# Nanobody mutants against a TfoX N-terminal domain-containing protein

The target was a bacterial TfoX N-terminal domain-containing protein.

Target sequence: MASRHDGFKDFVLDQLADLRGLTCRAMFGGYGLRHRAIFFGIIYKGRLYFKVTPETVAAYQAMGSKPFRVTSTMTLKTYYEVPADIFEDAARLTQWAETASTAQHPQPARRRAASKTRHSTPARTTRPALH

Starting nanobody, numbered sequentially along the chain: QVQLVESGGGLVQPGGSLRLSCAASGFSIILFGMGWFRQDPGKEREFVAALNAGGNRTAYADSVKGRFTISRDNAKNTLYLQMNNPKPEDTAVYYCARNESSRGLLKPEAYGYWGQGTQVTVSS

Co-folded model of the target and the binder:
Amino acid sequence: MASRHDGFKDFVLDQLADLRGLTCRAMFGGYGLRHRAIFFGIIYKGRLYFKVTPETVAAYQAMGSKPFRVTSTMTLKTYYEVPADIFEDAARLTQWAETASTAQHPQPARRRAASKTRHSTPARTTRPALH
Amino acid sequence: QVQLVESGGGLVQPGGSLRLSCAASGFSIILFGMGWFRQDPGKEREFVAALNAGGNRTAYADSVKGRFTISRDNAKNTLYLQMNNPKPEDTAVYYCARNESSRGLLKPEAYGYWGQGTQVTVSS
Repeated sequence: MASRHDGFKDFVLDQLADLRGLTCRAMFGGYGLRHRAIFFGIIYKGRLYFKVTPETVAAYQAMGSKPFRVTSTMTLKTYYEVPADIFEDAARLTQWAETASTAQHPQPARRRAASKTRHSTPARTTRPALH
Repeated sequence: QVQLVESGGGLVQPGGSLRLSCAASGFSIILFGMGWFRQDPGKEREFVAALNAGGNRTAYADSVKGRFTISRDNAKNTLYLQMNNPKPEDTAVYYCARNESSRGLLKPEAYGYWGQGTQVTVSS
């Protein structure tokens, strides 16, 4: 399954060549993308999806992107397809990937002081919350 | 129509404080690297501070470390520069800018959109 999309996966990795610490691993039906161990992206059936937050989702919607529909009955609302104009612009794609890889979830409370993760020096794992 | 509008400049005494604001429109500030630069007449723009798109990495010119702080308010789509303990040599026009490159946060040529600038004057 994943191997039939190798050309697209390779193209995505080439576009993100400047994202230091990027890793890509096969997973069921596609590939998962991590940036310094933080899961932020999905490659599935020739499409690229990035993790979104309440703060970023509007930018995706404004460009016509939809949430990742995995099956006819299952949609991952925390992942949106990357707009084509962003995907084709490697610099912009890299900046959007940086933002996606720092997204926190699912709630850790988004006041500056109320999070269980103290954002000011997030040296270690800001735990990857995929939702 | 990307716009960046600085405000908050003015006259400040040495040792005081001043906060510059940069209101962004036409794009979401959390999806781009952003920077503050400053310029004296006849000189090239000098890097002051930058924040990456993810908001988790900052950089400062050595001359301002420990005194200036870059931050942003995502809900207001606004970038800030808090200037504590300013010195006469901090007198300049300060510019907010949007980074167009995944690299080069410290380099003015990596920025494609600039505000009009706001004057900061530090006097005794």

All structures and binding effects described here were computed, not measured.

## 1. Leu31 to Tyr, Gly54 to Gln, Asn99 to Thr

With these mutations included, the binder was predicted to fall far short of the incumbent, here the starting design. Binder Leu31 had rested against target Trp96 and Thr99, while binder Gly54 and Asn99 had made backbone hydrogen bonds to target Thr102 and Gln95, respectively. The mutant could not be placed reliably on the target. All three mutations altered contacts with the same helix, so none could be blamed alone.

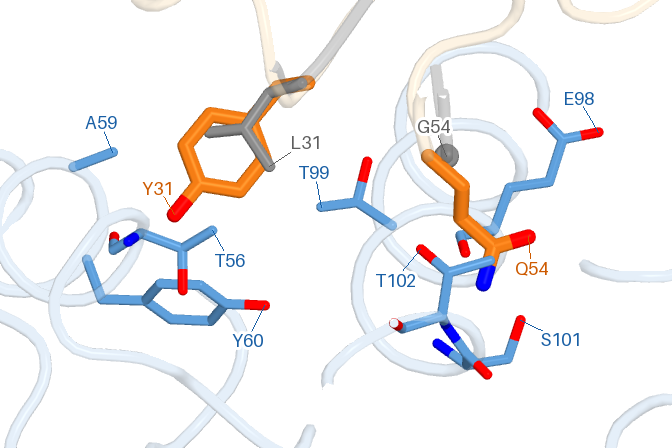
Leu31 to Tyr and Gly54 to Gln on the incumbent's pose near target Thr99 and Thr102, with old side chains gray, new ones orange and target residues blue. In every panel, a dashed line is a polar contact in that particular model; the description keeps to bonds found in a majority of the models.

## 2. Ser28 to Asn, Gly54 to Ala, Arg57 to Ala

Applied to this binder, these mutations were predicted to be highly detrimental to binding. Binder Ser28 had only grazed target Glu55, and removing binder Arg57 should have eased repulsion from target Arg36, yet no dependable pose emerged. Suspicion fell on binder position 54, where even alanine's methyl group might obstruct the close backbone approach to target Thr102.

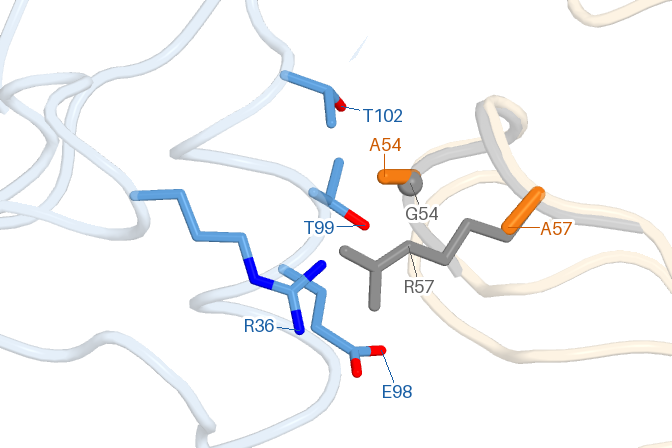
Gly54 to Ala and Arg57 to Ala on the incumbent's pose, near target Arg36 and Thr102.

## 3. Leu31 to Tyr, Phe32 to Glu, Gly33 to Ser

In silico, this mutant's affinity declined steeply relative to the incumbent. Binder Phe32 had lain against target Arg92, and binder Gly33 had made a backbone hydrogen bond to target Gln95. Glutamate could in principle pair with the arginine, but no convincing complex formed. Making three consecutive CDR1 residues more polar may have cost too much packing.

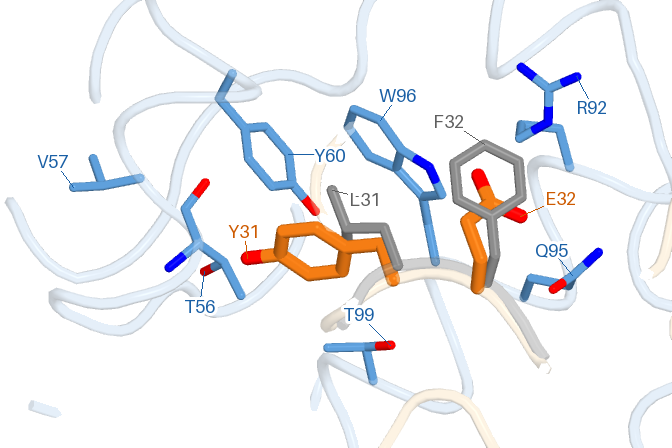
Leu31 to Tyr and Phe32 to Glu on the incumbent's pose, near target Arg92 and Trp96.

## 4. Gly33 to His, Gly54 to Ser, Ser101 to Asp

These mutations were expected to leave the binder much less able to bind than the incumbent. Both binder glycines had made backbone hydrogen bonds to the target helix, whereas binder Ser101 had only brushed target Ala91 and Gln95. The mutant's placement was uncertain, plausibly because side chains at the glycine positions crowded the helix or changed the loop shapes.

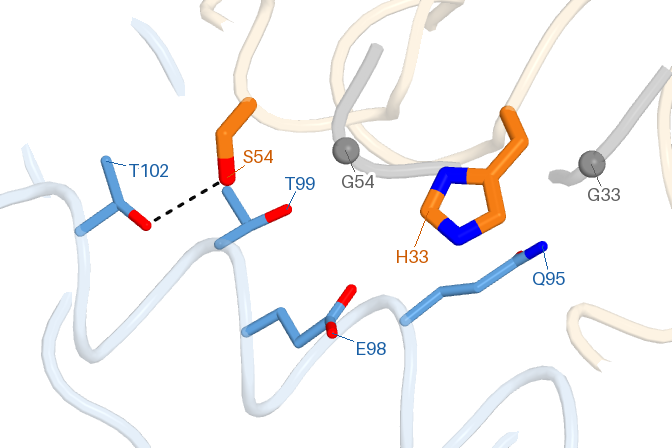
Gly54 to Ser and Gly33 to His, with target Gln95, Glu98, Thr99 and Thr102.

## 5. Ser28 to Asp, Leu31 to Phe, Arg57 to Asn

Predicted affinity following these mutations increased over the incumbent's. Binder Phe31 kept leucine's contacts with target Trp96 and Thr99 and also reached target Thr56, Ala59 and Tyr60, its larger nonpolar ring bridging two helices. Binder Asn57 removed a positive charge beside target Arg36, while binder Asp28 merely skimmed target Ala59.

Fuller packing and reduced repulsion were both plausible causes, though neither was isolated. The mutant became the incumbent, carrying all three mutations forward.

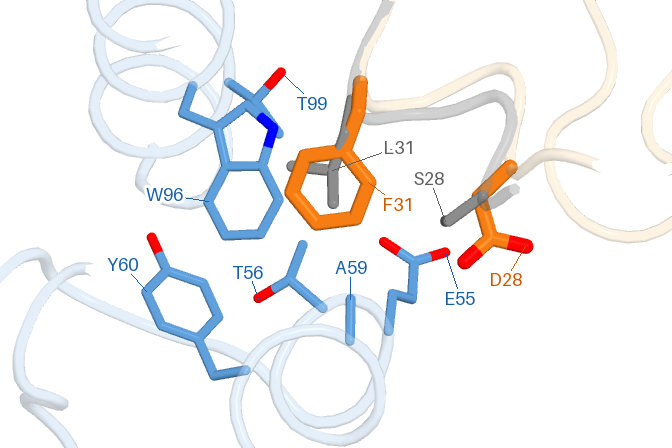
Leu31 to Phe and Ser28 to Asp, with target Thr56, Ala59, Tyr60 and Trp96.

## 6. Phe31 to Leu, Arg103 to Tyr

Modelled with the target, this mutant seemed a far weaker binder than the incumbent. It gave up both the bridging ring and the salt bridge from binder Arg103 to target Asp18, and found no reliable pose. Leucine had supported a pose in the starting design, so the tyrosine or the combined loss probably mattered.

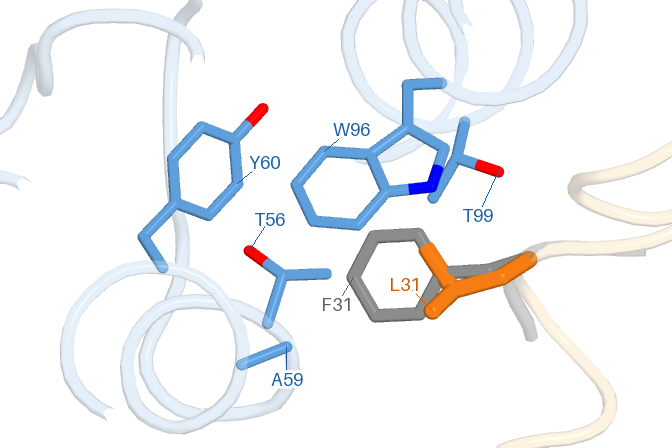
Phe31 to Leu on the incumbent's pose, near target Tyr60 and Trp96.

## 7. Ile30 to Arg, Gly33 to Leu, Gly54 to Glu

As long as it carried these mutations, the binder was predicted to underperform the incumbent badly. Binder Ile30 had nestled against target Glu55, Thr56 and Thr99, with a backbone hydrogen bond to the last. Arginine might have attracted target Glu55, but the mutant had no credible placement. Bulky replacements for both glycines could have outweighed any such attraction.

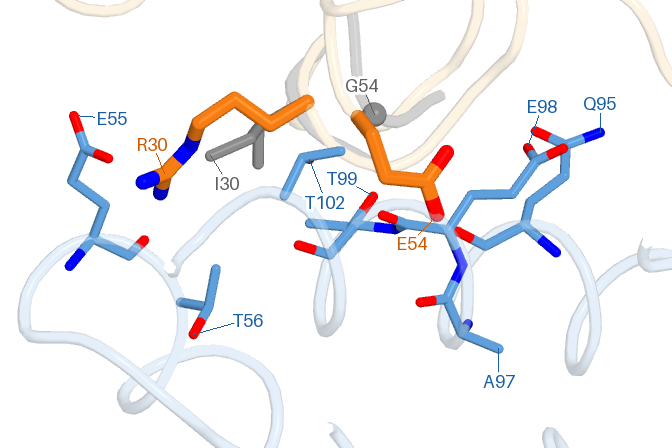
Ile30 to Arg and Gly54 to Glu on the incumbent's pose, near target Glu55 and Thr102.

## 8. Phe31 to Tyr, Phe32 to Tyr, Asn57 to Ser

Applied to the incumbent, this set was predicted to harm binding severely. The changes were chemically modest, and binder Asn57 had scarcely met target Arg36, yet the pose became unreliable. One reading was that the largely nonpolar site around binder Phe31 could not accommodate a hydroxyl, consistent with the tyrosine in mutants 1 and 3.

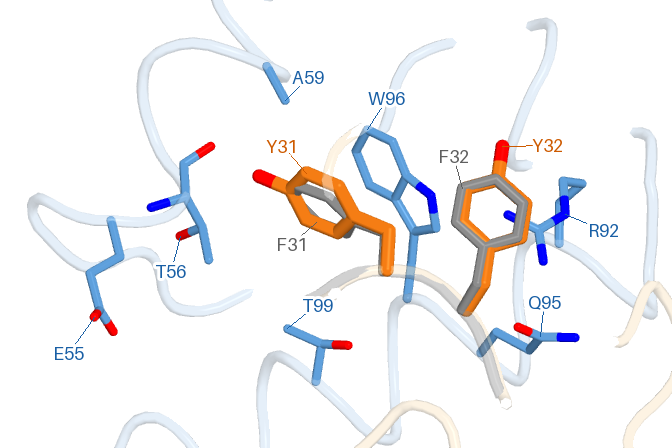
Phe31 to Tyr and Phe32 to Tyr on the incumbent's pose, near target Arg92 and Trp96.

## 9. Phe31 to Ile, Gly54 to Met, Ser101 to Asn

Computed affinity dropped far below the incumbent's. Binder Ser101 had by now gained a backbone hydrogen bond to target Gln95, but the mutant's pose was too uncertain to show whether it survived. Branched isoleucine probably lacked the ring's reach between the helices, and methionine may have crowded target Thr102.

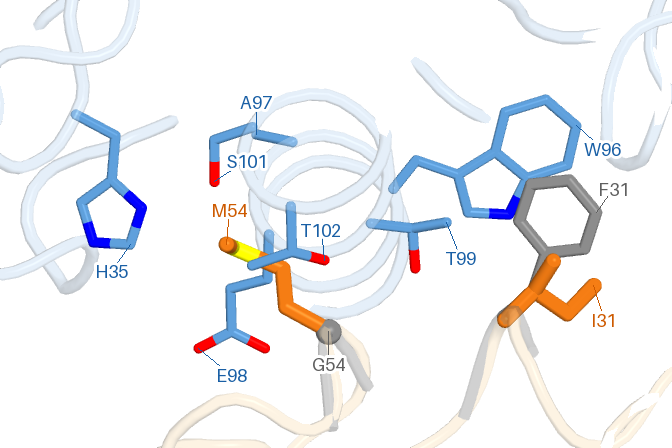
Phe31 to Ile and Gly54 to Met on the incumbent's pose, near target Trp96 and Thr102.

## 10. Phe31 to Trp, Asn52 to Tyr, Ser101 to Leu

This mutant was expected to be less able to bind than the incumbent. It adopted a different pose, with binder Trp31 against target Arg4. Binder Asn52 had lightly touched target Glu98, whereas its tyrosine replacement lay across target Gly7, Asp10, Phe11 and Asp14, hydrogen bonding to the last. Binder Leu101 made no lasting contact. The larger rings may have fitted the original site poorly, and the new contacts apparently did not compensate.

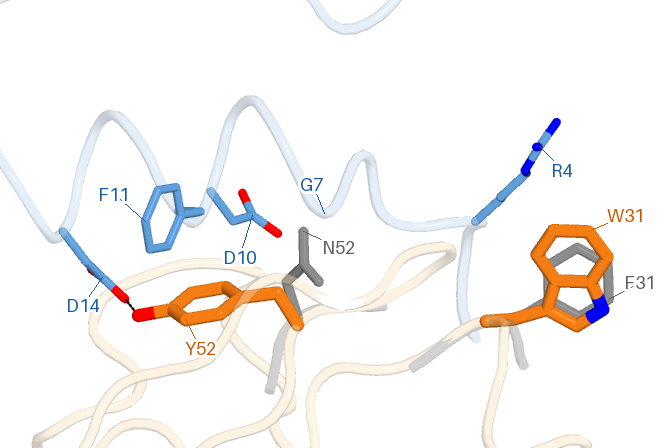
Phe31 to Trp and Asn52 to Tyr near target Arg4, Phe11 and Asp14, with the old binder laid onto the new pose.

## 11. Ile30 to His, Phe32 to Tyr, Asn56 to His

With the incumbent as reference, predicted affinity decreased after these mutations. Binder His30 kept isoleucine's contacts with target Thr56 and Thr99 but lost target Glu55. Binder Tyr32 added a hydrogen bond to target Arg92, and binder His56 leaned on target Thr102 as asparagine had. Reduced packing at binder position 30 was a possible cause, though the other histidine could not be excluded.

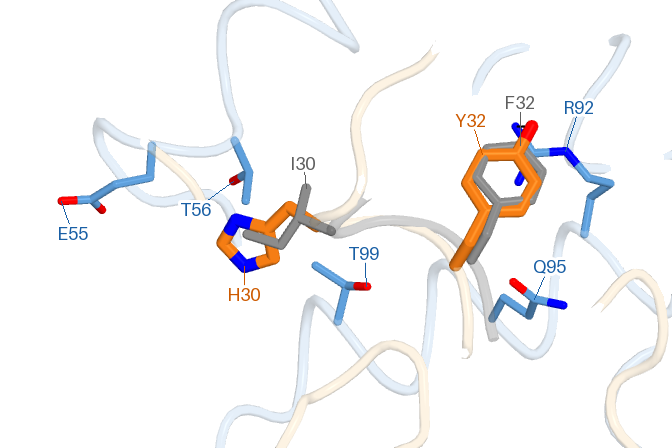
Ile30 to His and Phe32 to Tyr, with target Glu55, Thr56, Arg92 and Thr99.

## 12. Phe32 to Tyr, Asn56 to Val

Modelled in complex, this mutant seemed a stronger binder than the incumbent. In a shifted pose, binder Tyr32 kept its ring against target Arg92 and added a hydrogen bond to it, while binder Val56 preserved the contact with target Thr102. Tyrosine offers arginine both a flat face and a polar partner, and valine may suit threonine's methyl group.

Both mutations passed into the new incumbent. Mutant 11 had shared the tyrosine, which suggested that its setback came from one or both histidines.

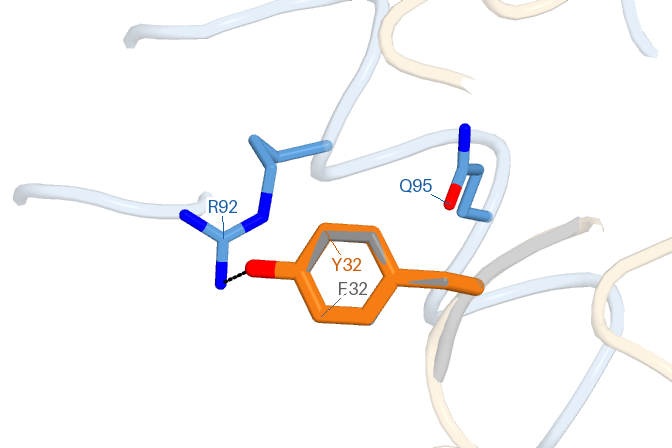
Phe32 to Tyr near target Arg92 and Gln95, with the old binder laid onto the new pose.

## 13. Gly54 to Val, Asn57 to Leu, Glu100 to Leu

With these mutations in place, the binder was predicted to trail the incumbent by a wide margin. Binder Asn57 had made only glancing contact with target Arg36, as had binder Glu100 with target Ala91 and Gln95. No trustworthy pose remained, as with every earlier replacement of binder Gly54, making the branched valine the likeliest cause.

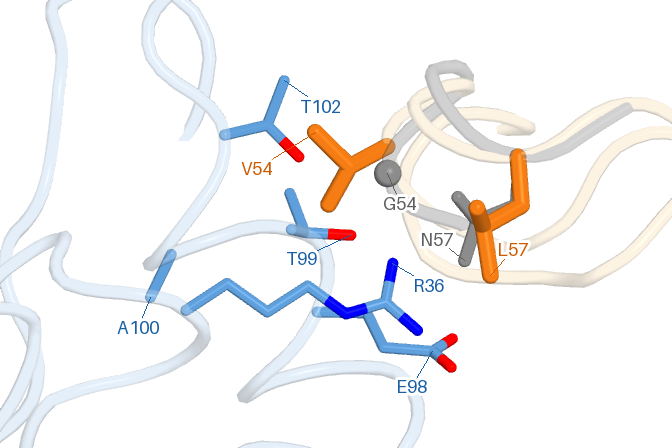
Gly54 to Val and Asn57 to Leu on the incumbent's pose, near target Arg36 and Thr102.

## 14. Tyr32 to Asp, Asn57 to Gln

Applied to the incumbent, this pair was predicted to be very damaging to binding. Aspartate removed the ring that had lain against target Arg92, and the complex could not be modelled with confidence. Together with the glutamate in mutant 3, this suggested that an opposite charge was no substitute for aromatic packing, although neither acid was tested alone.

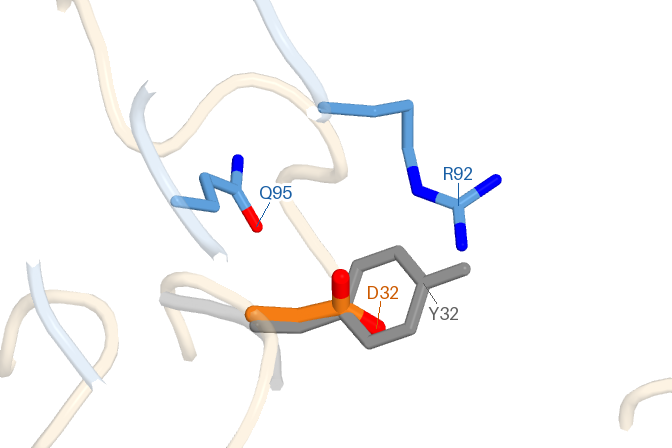
Tyr32 to Asp on the incumbent's pose, near target Arg92 and Gln95.

## 15. Val56 to Asn, Asn57 to Arg, Arg103 to Asn

In silico, affinity was on par with that of the incumbent, which was retained. Binder Asn56 still met target Thr102, binder Arg57 again put a like charge near target Arg36, and binder Asn103 traded the salt bridge to target Asp18 for a faint contact. The pose shifted, costing binder Asn52 its packing on target Glu98, and binder Ser101 and Ser102 their hydrogen bonds to target Gln95 and Asp18. The contacts did not explain why these losses mattered so little.

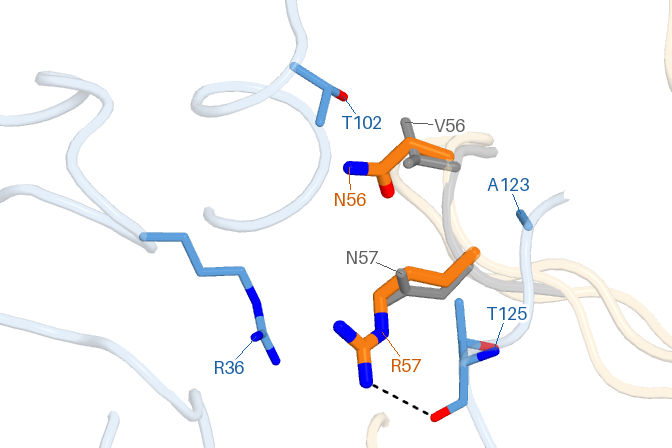
Asn57 to Arg and Val56 to Asn near target Arg36 and Thr102, with the old binder laid onto the new pose.

## 16. Phe31 to Leu, Ser102 to Asp

These mutations were expected to leave the binder far less able to bind than the incumbent. Binder Ser102 had sat against target Thr94 and hydrogen bonded to target Asp18, so aspartate there probably brought two negative charges together. Leucine also removed the bridging ring. Without a dependable pose or a single mutant, the effects could not be separated.

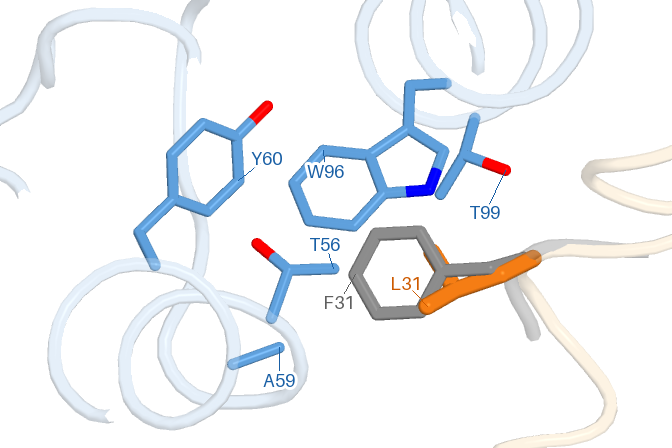
Phe31 to Leu on the incumbent's pose, near target Thr56, Tyr60 and Trp96.

## 17. Ser102 to Ala, Arg103 to Asn, Leu106 to Arg

Following these mutations, predicted affinity rose above the incumbent's. Binder Ala102 stayed against target Thr94 but lost serine's hydrogen bond to target Asp18, which binder Asn103 now engaged with a hydrogen bond in place of the salt bridge. Binder position 106 made no consistent contact before or after. The pose shifted, and binder Ser101 lost its backbone bond to target Gln95.

The contacts offered no clear explanation for the gain. All three mutations were kept.

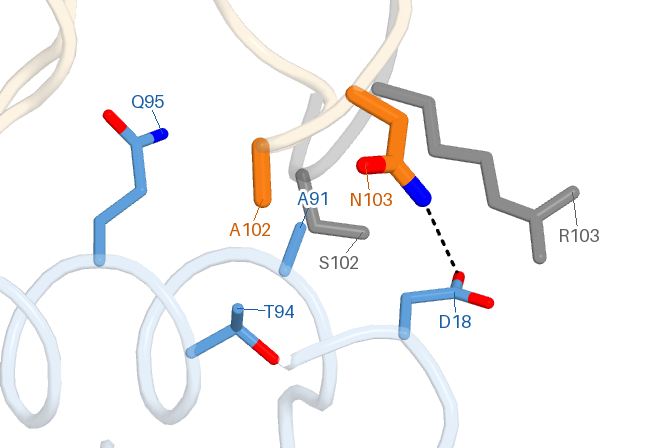
Ser102 to Ala and Arg103 to Asn, with target Asp18, Ala91, Thr94 and Gln95.

## The best design and what the target wanted

Mutant 17 was the best overall, with a confidently modelled interface and predicted binding far better than the starting nanobody's. It combined the mutations of mutants 5, 12 and 17.

Final sequence: QVQLVESGGGLVQPGGSLRLSCAASGFDIIFYGMGWFRQDPGKEREFVAALNAGGVNTAYADSVKGRFTISRDNAKNTLYLQMNNPKPEDTAVYYCARNESANGLRKPEAYGYWGQGTQVTVSS

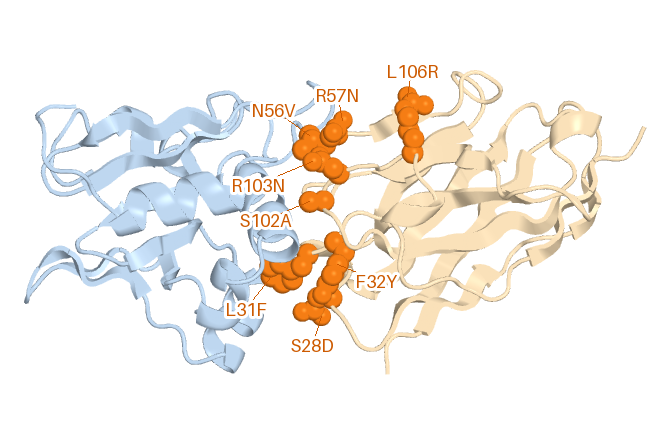
The final complex, with the target pale blue, the binder pale orange and side chains that differ from the start as orange spheres.

The predictions favored a binder lying close along the target helix bearing Gln95, Thr99 and Thr102, held by backbone hydrogen bonds involving binder Ile30, Gly33, Ala53, Gly54 and Asn99. Packing came from isoleucine at binder position 30, phenylalanine spanning two helices at 31, and binder Asn52 against target Glu98. In CDR3, they favored small binder Ala102 against target Thr94 and a hydrogen bond donor at binder position 103 for target Asp18, with no need for a salt bridge.

They also favored an aromatic ring at binder position 32 near target Arg92 and neutral asparagine at binder position 57 near target Arg36. Binder Tyr32 and Val56 arrived together with a gain, though neither was among the final pose's main contacts.

Because mutations always came in groups, these preferences were inferences. The predictions argued against replacing binder Gly33 or Gly54, exchanging binder Phe31 for a smaller, larger or hydroxylated side chain, and placing an acid at binder position 32 or 102.